# Substitutions in a minibinder against Cgi121

The target is the regulatory protein Cgi121 from Methanocaldococcus jannaschii.

Target sequence: MIIRGIRGARINNEIFNLGLKFQILNADVVATKKHVLHAINQAKTKKPIAKSFWMEILVRASGQRQIHEAIKIIGAKDGNVCLICEDEETFRKIYELIGGEIDDSVLEINEDKERLIREIFKIRGFGNVVERVLEKIALIELKKE

Starting binder sequence: GPDEDAFNIQLALLFAAVQDGDDEKLKELMRNIVLSEYKDLMADFVEKIGDKDPDVAKMKETFDEVVAEVNQ

All structures here, and all verdicts on whether binding rises, falls or holds steady, are computed rather than measured.

Variant 1. Binder Ile49, in helix 3, rests against target His68. Gain, loss or no change from substituting isoleucine 49 to asparagine? Prediction: Loss. The starting design remains the incumbent, the best design so far. Asn49 only grazes His68, and binder Leu13 and Phe15 lose their packing against target Phe16 and Ile71, respectively. A polar amide probably covers the histidine ring less well than a branched hydrocarbon does.

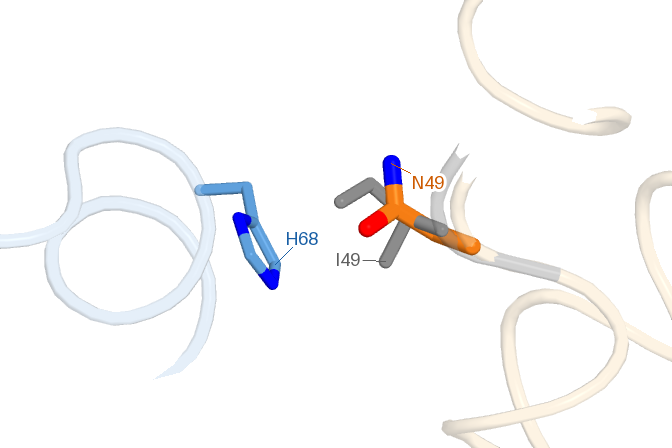
Isoleucine 49 to asparagine beside target His68, with the old side chain gray, the new one orange and the target blue. These views use one predicted model apiece and draw its polar contacts as dashes; the text follows the consensus of the predictions, so the two can differ.

Variant 2. In helix 1, binder Ala6 and Gln10 touch target Phe16, while binder Asn8 lies against target Met55 and Ile71. Would you expect alanine 6 to valine, asparagine 8 to tyrosine and glutamine 10 to phenylalanine to loosen the binder's hold? Prediction: No, the modelled hold is about the same, and the incumbent stays. Val6 and Phe10 still meet Phe16, and Tyr8 adds target Ile67 to its partners. The extra hydrophobic surface brings no net benefit, though opposing effects could be cancelling.

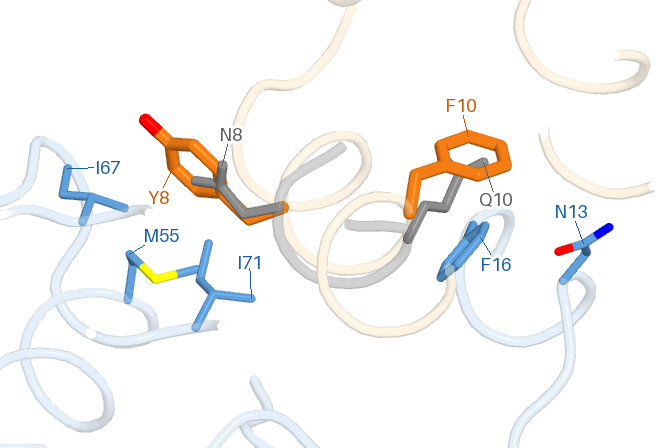
Asparagine 8 to tyrosine and glutamine 10 to phenylalanine, with target Asn13, Phe16, Met55, Ile67 and Ile71.

Variant 3. Binder Tyr38, in helix 3, just brushes target Asn17. Is binding lost with tyrosine 38 to histidine? Prediction: Yes, computed binding declines, so Tyr38 stays. His38 finds no lasting partner on the target, and binder Leu13 slips off target Phe16. The longer tyrosine may help seat the binder, although its faint contact hardly explains the loss.

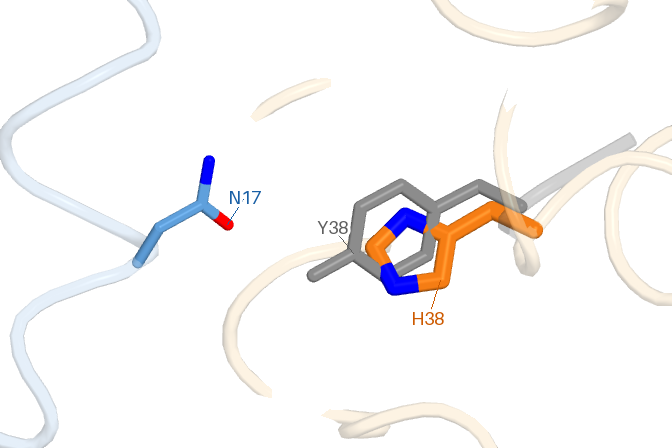
Tyrosine 38 to histidine, with target Asn17.

Variant 4. Binder Asn8 meets target Met55 and Ile71, and its neighbour Ile9 meets target Phe16. Gain, loss or no change from asparagine 8 to isoleucine with isoleucine 9 to tryptophan? Prediction: Essentially no change, and neither is kept. Ile8 adds target Ile67, while Trp9 spreads across target Phe16, Gln23, Ile24, Met55, Leu58 and Ile71. However, binder Leu11, Ala12 and Leu13 part from target Ile71, Gly75 and Phe16, respectively. The bulkier pair seems to shift the helix, trading existing contacts for new ones.

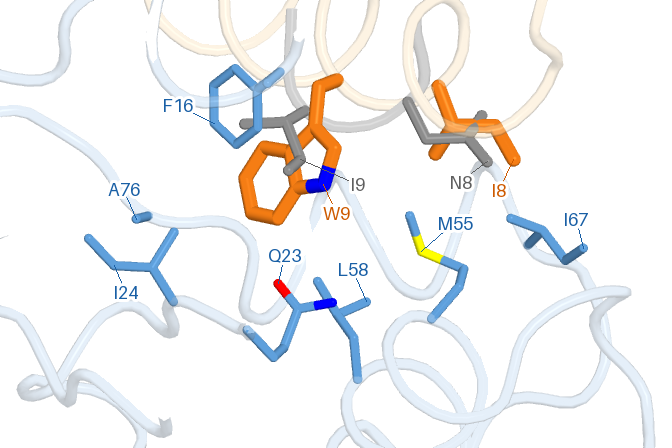
Asparagine 8 to isoleucine and isoleucine 9 to tryptophan, with target Phe16, Gln23, Ile24, Met55, Leu58, Ile67 and Ala76.

Variant 5. On helix 1, binder Asp5 hydrogen-bonds to target Ser52, and binder Gln19 lightly touches target Lys72. Would you expect aspartate 5 to serine with glutamine 19 to glutamate to loosen the hold? Prediction: Yes, the modelled hold loosens greatly, and both are discarded. The binder can no longer be placed reliably, so its new contacts are unknown. Serine may be too short to replace aspartate as an anchor on the Ser52 loop, but neither substitution is tested alone.

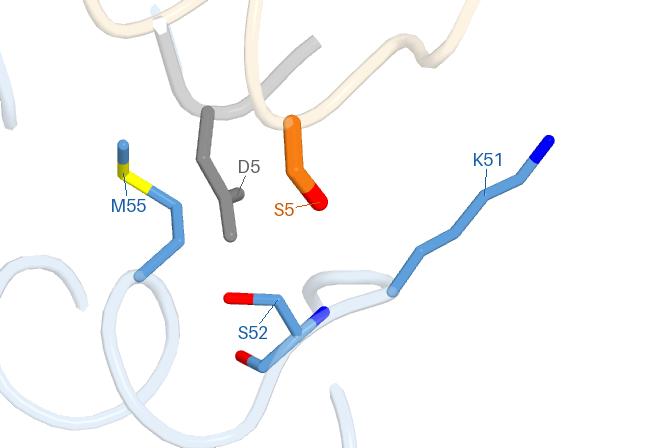
Aspartate 5 to serine, with target Lys51, Ser52 and Met55.

Variant 6. Binder Gln10 lies against the ring of target Phe16. Is binding lost with glutamine 10 to methionine? Prediction: No, computed binding is gained, and this variant becomes the incumbent. Met10 has the same partner, so the benefit probably comes from the quality of the contact: a flexible, nonpolar thioether suits an aromatic ring and costs less to remove from water than an amide.

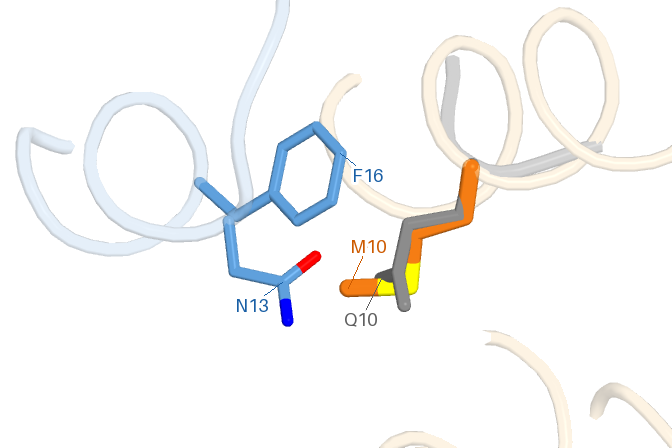
Glutamine 10 to methionine, with target Asn13 and Phe16.

Variant 7. In the incumbent, binder Ala6 touches target Phe16, and binder Ile9 touches target Phe16 and Phe22. Gain, loss or no change from alanine 6 to threonine with isoleucine 9 to leucine? Prediction: Gain, and both are carried forward. Thr6 stays on Phe16, Leu9 meets target Ile15 and Phe16, and binder Glu4 gains packing against target Lys51. Leucine branches farther from the backbone and may fit this patch better, but its share cannot be separated from threonine's.

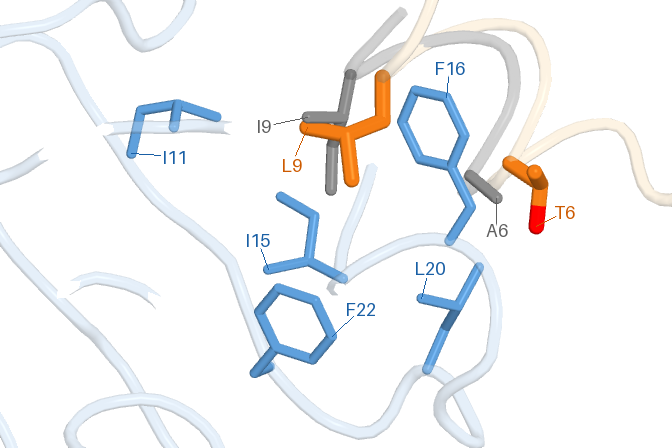
Alanine 6 to threonine and isoleucine 9 to leucine, with target Ile11, Ile15, Phe16, Leu20 and Phe22.

Variant 8. Binder Met10 leans on target Phe16. Would you expect methionine 10 to tyrosine to loosen the hold? Prediction: Yes, the modelled hold loosens, so Met10 stays. Tyr10 still reaches Phe16, and hydrogen bonds appear elsewhere to target Lys77 and the backbone of Lys51. Yet binder Leu9, Ala12 and Phe15 lose their packing against target Ile15, Gly75 and Ile71, respectively. In this setting, a rigid ring may fit only at the expense of the rest of helix 1.

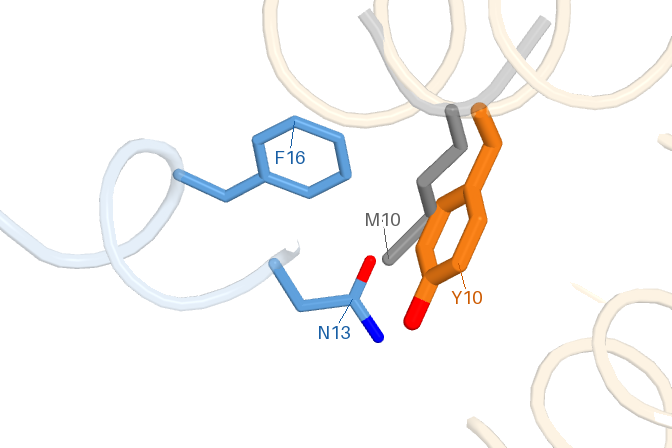
Methionine 10 to tyrosine, with target Asn13 and Phe16.

Variant 9. Binder Asn8 sits against target Met55 and Ile71. Is binding lost with asparagine 8 to phenylalanine? Prediction: No, computed binding improves slightly, and Phe8 joins the incumbent. The ring keeps both partners and adds target Ile67. Binder Tyr38 settles against target Asn17, while binder Glu4 loses its packing with target Lys51. A nonpolar ring plausibly suits this hydrophobic patch, though the small gain and the neutral results of variants 2 and 4 suggest that reaching Ile67 is worth little.

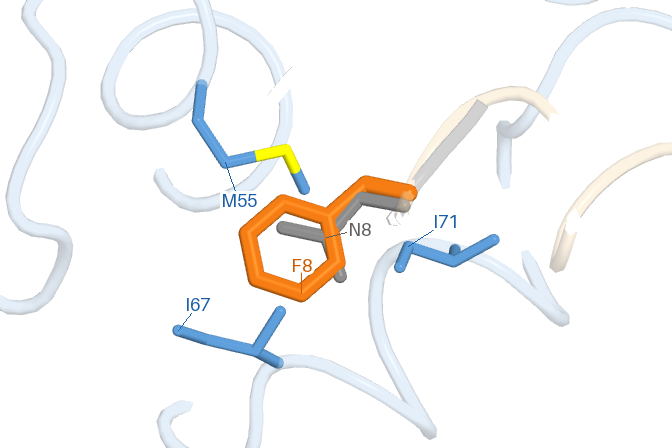
Asparagine 8 to phenylalanine, with target Met55, Ile67 and Ile71.

Variant 10. Binder Phe8 covers target Met55, Ile67 and Ile71, and binder Ile49 touches target His68. Gain, loss or no change from phenylalanine 8 to tyrosine with isoleucine 49 to tyrosine? Prediction: A large loss, and the incumbent stands. Both tyrosines keep the old partners, but target Asn17 loses its backbone hydrogen bond from binder Thr6 and its packing with binder Tyr38. Since Tyr8 is tolerated in variant 2, extra bulk at position 49 is the likelier cause.

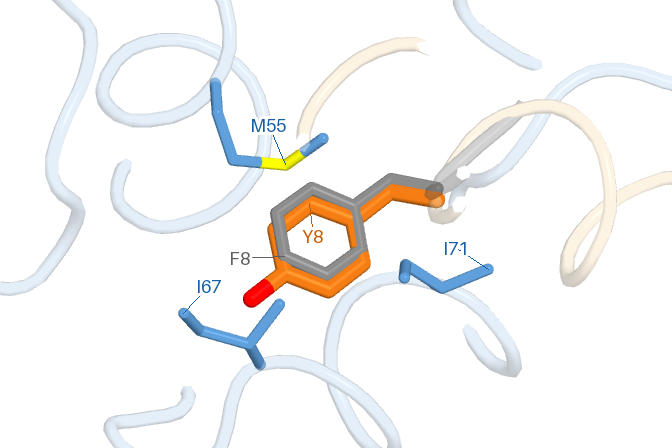
Phenylalanine 8 to tyrosine, with target Met55, Ile67 and Ile71.

Variant 11. Binder Asp20, in helix 1, has no stable target partner; binder Phe8 again covers target Met55, Ile67 and Ile71, and binder Ile49 meets target His68. Would you expect phenylalanine 8 to tyrosine, aspartate 20 to glutamate and isoleucine 49 to tyrosine to loosen the hold? Prediction: Yes, the modelled hold loosens, and none is kept. The tyrosines retain those partners and Glu20 skims target Lys77, but binder Thr6 and Met10 come off target Phe16. The loss is smaller than in variant 10, perhaps because the longer acid weakly attracts the lysine.

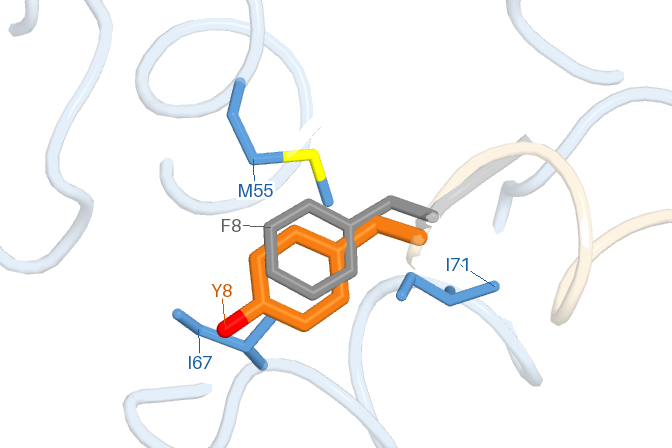
Phenylalanine 8 to tyrosine, beside target Met55, Ile67 and Ile71.

Variant 12. Binder Phe8 still lies on target Met55, Ile67 and Ile71. Is binding lost with phenylalanine 8 to tyrosine alone? Prediction: No, computed binding is roughly preserved, and the incumbent keeps Phe8. Tyr8 covers the same patch, and binder Glu4 regains its packing with target Lys51. The hydroxyl appears harmless, which points to Tyr49 as the main liability in variants 10 and 11.

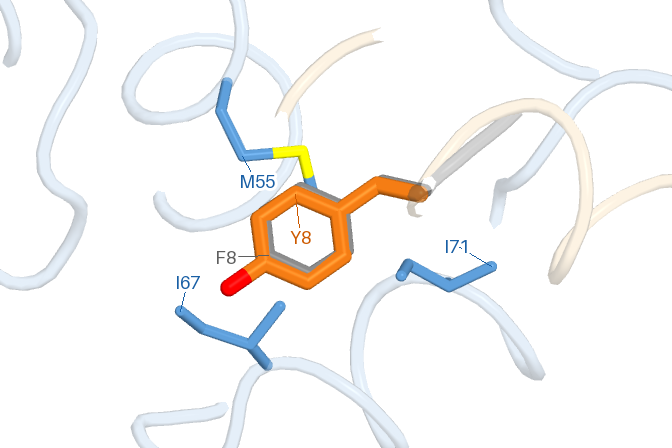
Phenylalanine 8 to tyrosine, shown with target Met55, Ile67 and Ile71.

Variant 13. Binder Phe15, in helix 1, lies against target Ile71 and Lys72, while binder Asp55, in helix 4, touches that lysine and forms a salt bridge with it. Gain, loss or no change from phenylalanine 15 to serine with aspartate 55 to glutamine? Prediction: A large loss, and both are rejected. No trustworthy bound arrangement emerges. Removing a hydrophobic ring and a complementary charge probably undoes the grip around Lys72, though either substitution could dominate.

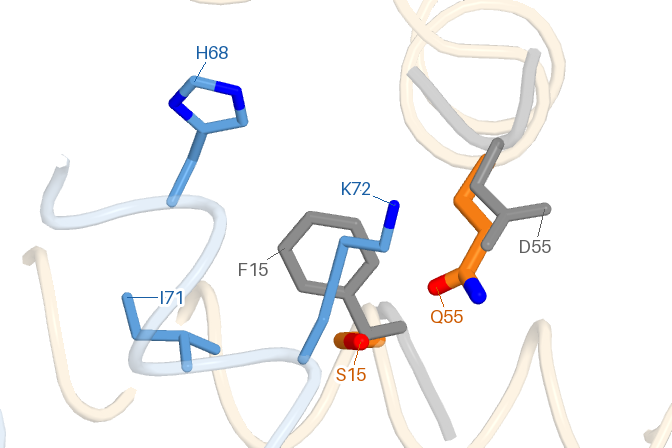
Phenylalanine 15 to serine and aspartate 55 to glutamine, with target His68, Ile71 and Lys72.

Variant 14. Binder Ala12, midway along helix 1, touches Gly75 in a target loop. Would you expect alanine 12 to tryptophan to loosen the hold? Prediction: Yes, the modelled hold loosens drastically, so Ala12 stays. The binder's position on the target becomes uncertain. A methyl group facing a glycine allows a close approach, and the much larger indole probably wedges the two surfaces apart.

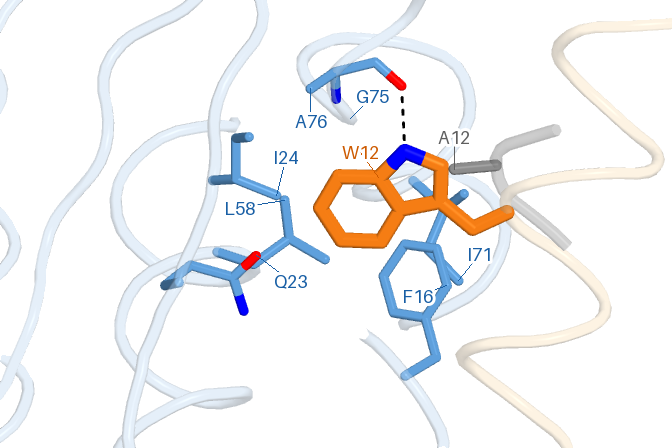
Alanine 12 to tryptophan, with target Phe16, Gln23, Ile24, Leu58, Ile71, Gly75 and Ala76.

Variant 15. Binder Phe8 contacts target Met55, Ile67 and Ile71; binder Gln19 grazes target Lys72; and Glu37, in a binder loop, brushes target Asn17. Is binding lost with phenylalanine 8 to tyrosine, glutamine 19 to arginine and glutamate 37 to proline? Prediction: No, computed binding is gained, and all three are kept. Tyr8 now lies on target Ile67 and His68, binder Asp5 and Leu9 take up target Met55, and binder Thr6 moves its hydrogen bond from the backbone of target Asn17 to that of Phe16. Binder Met10 and Leu11 leave target Phe16 and Ile71, respectively. Arg19 sits near the similarly charged target Lys77, and Pro37 has no lasting target contact, so their own contacts do not explain the gain. Proline may stiffen the loop, but no single substitution can be credited.

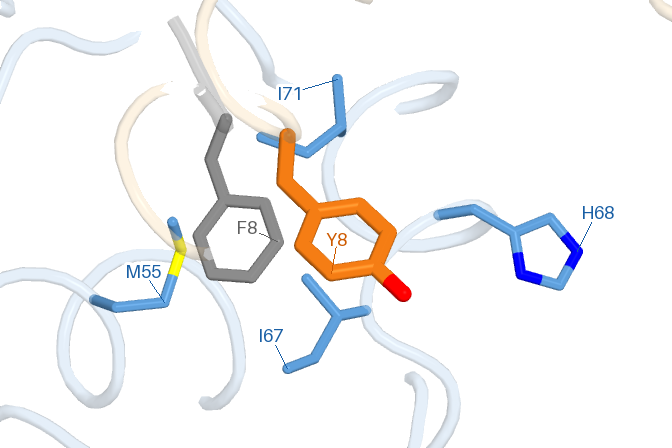
Phenylalanine 8 to tyrosine, with target Met55, Ile67, His68 and Ile71.

Variant 15 is the best design overall and is predicted to bind far better than the start, with a confidently modelled interface. It carries Thr6, Tyr8, Leu9, Met10, Arg19 and Pro37.

Final binder sequence: GPDEDTFYLMLALLFAAVRDGDDEKLKELMRNIVLSPYKDLMADFVEKIGDKDPDVAKMKETFDEVVAEVNQ

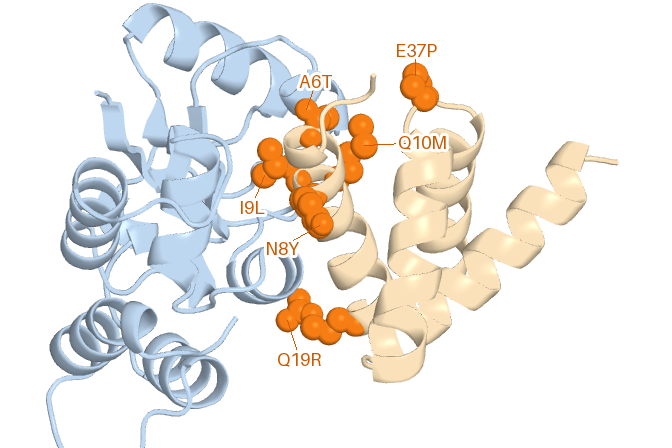
The whole final complex, with the target pale blue, the binder pale orange and the side chains that differ from the start as orange spheres.

The predictions favor a binder whose helix 1 lays moderately sized side chains around target Phe16: Thr6 and Leu9 together, with flexible Met10 alongside, which ends up against target Asn13. Binder position 8 modestly prefers an aromatic ring near target Ile67, either phenylalanine or tyrosine. Position 12 is best kept small opposite target Gly75, flanked by nonpolar binder Leu13 and Ala16.

They also favor keeping binder Glu4 and Asp5 as acidic partners for target Lys51 and Ser52, and surrounding target Lys72 with binder Phe15, Asp53 and Asp55, although the evidence here comes from contacts and paired substitutions. From helix 3, hydrophobic Phe45 and Ile49 cover target His68, and Tyr38 hydrogen-bonds to target Asn17. The binder choices to avoid are tryptophan at 12, tyrosine at 10, histidine at 38, and asparagine or probably tyrosine at 49. Added bulk brings no predicted benefit where it displaces packing that the binder already has.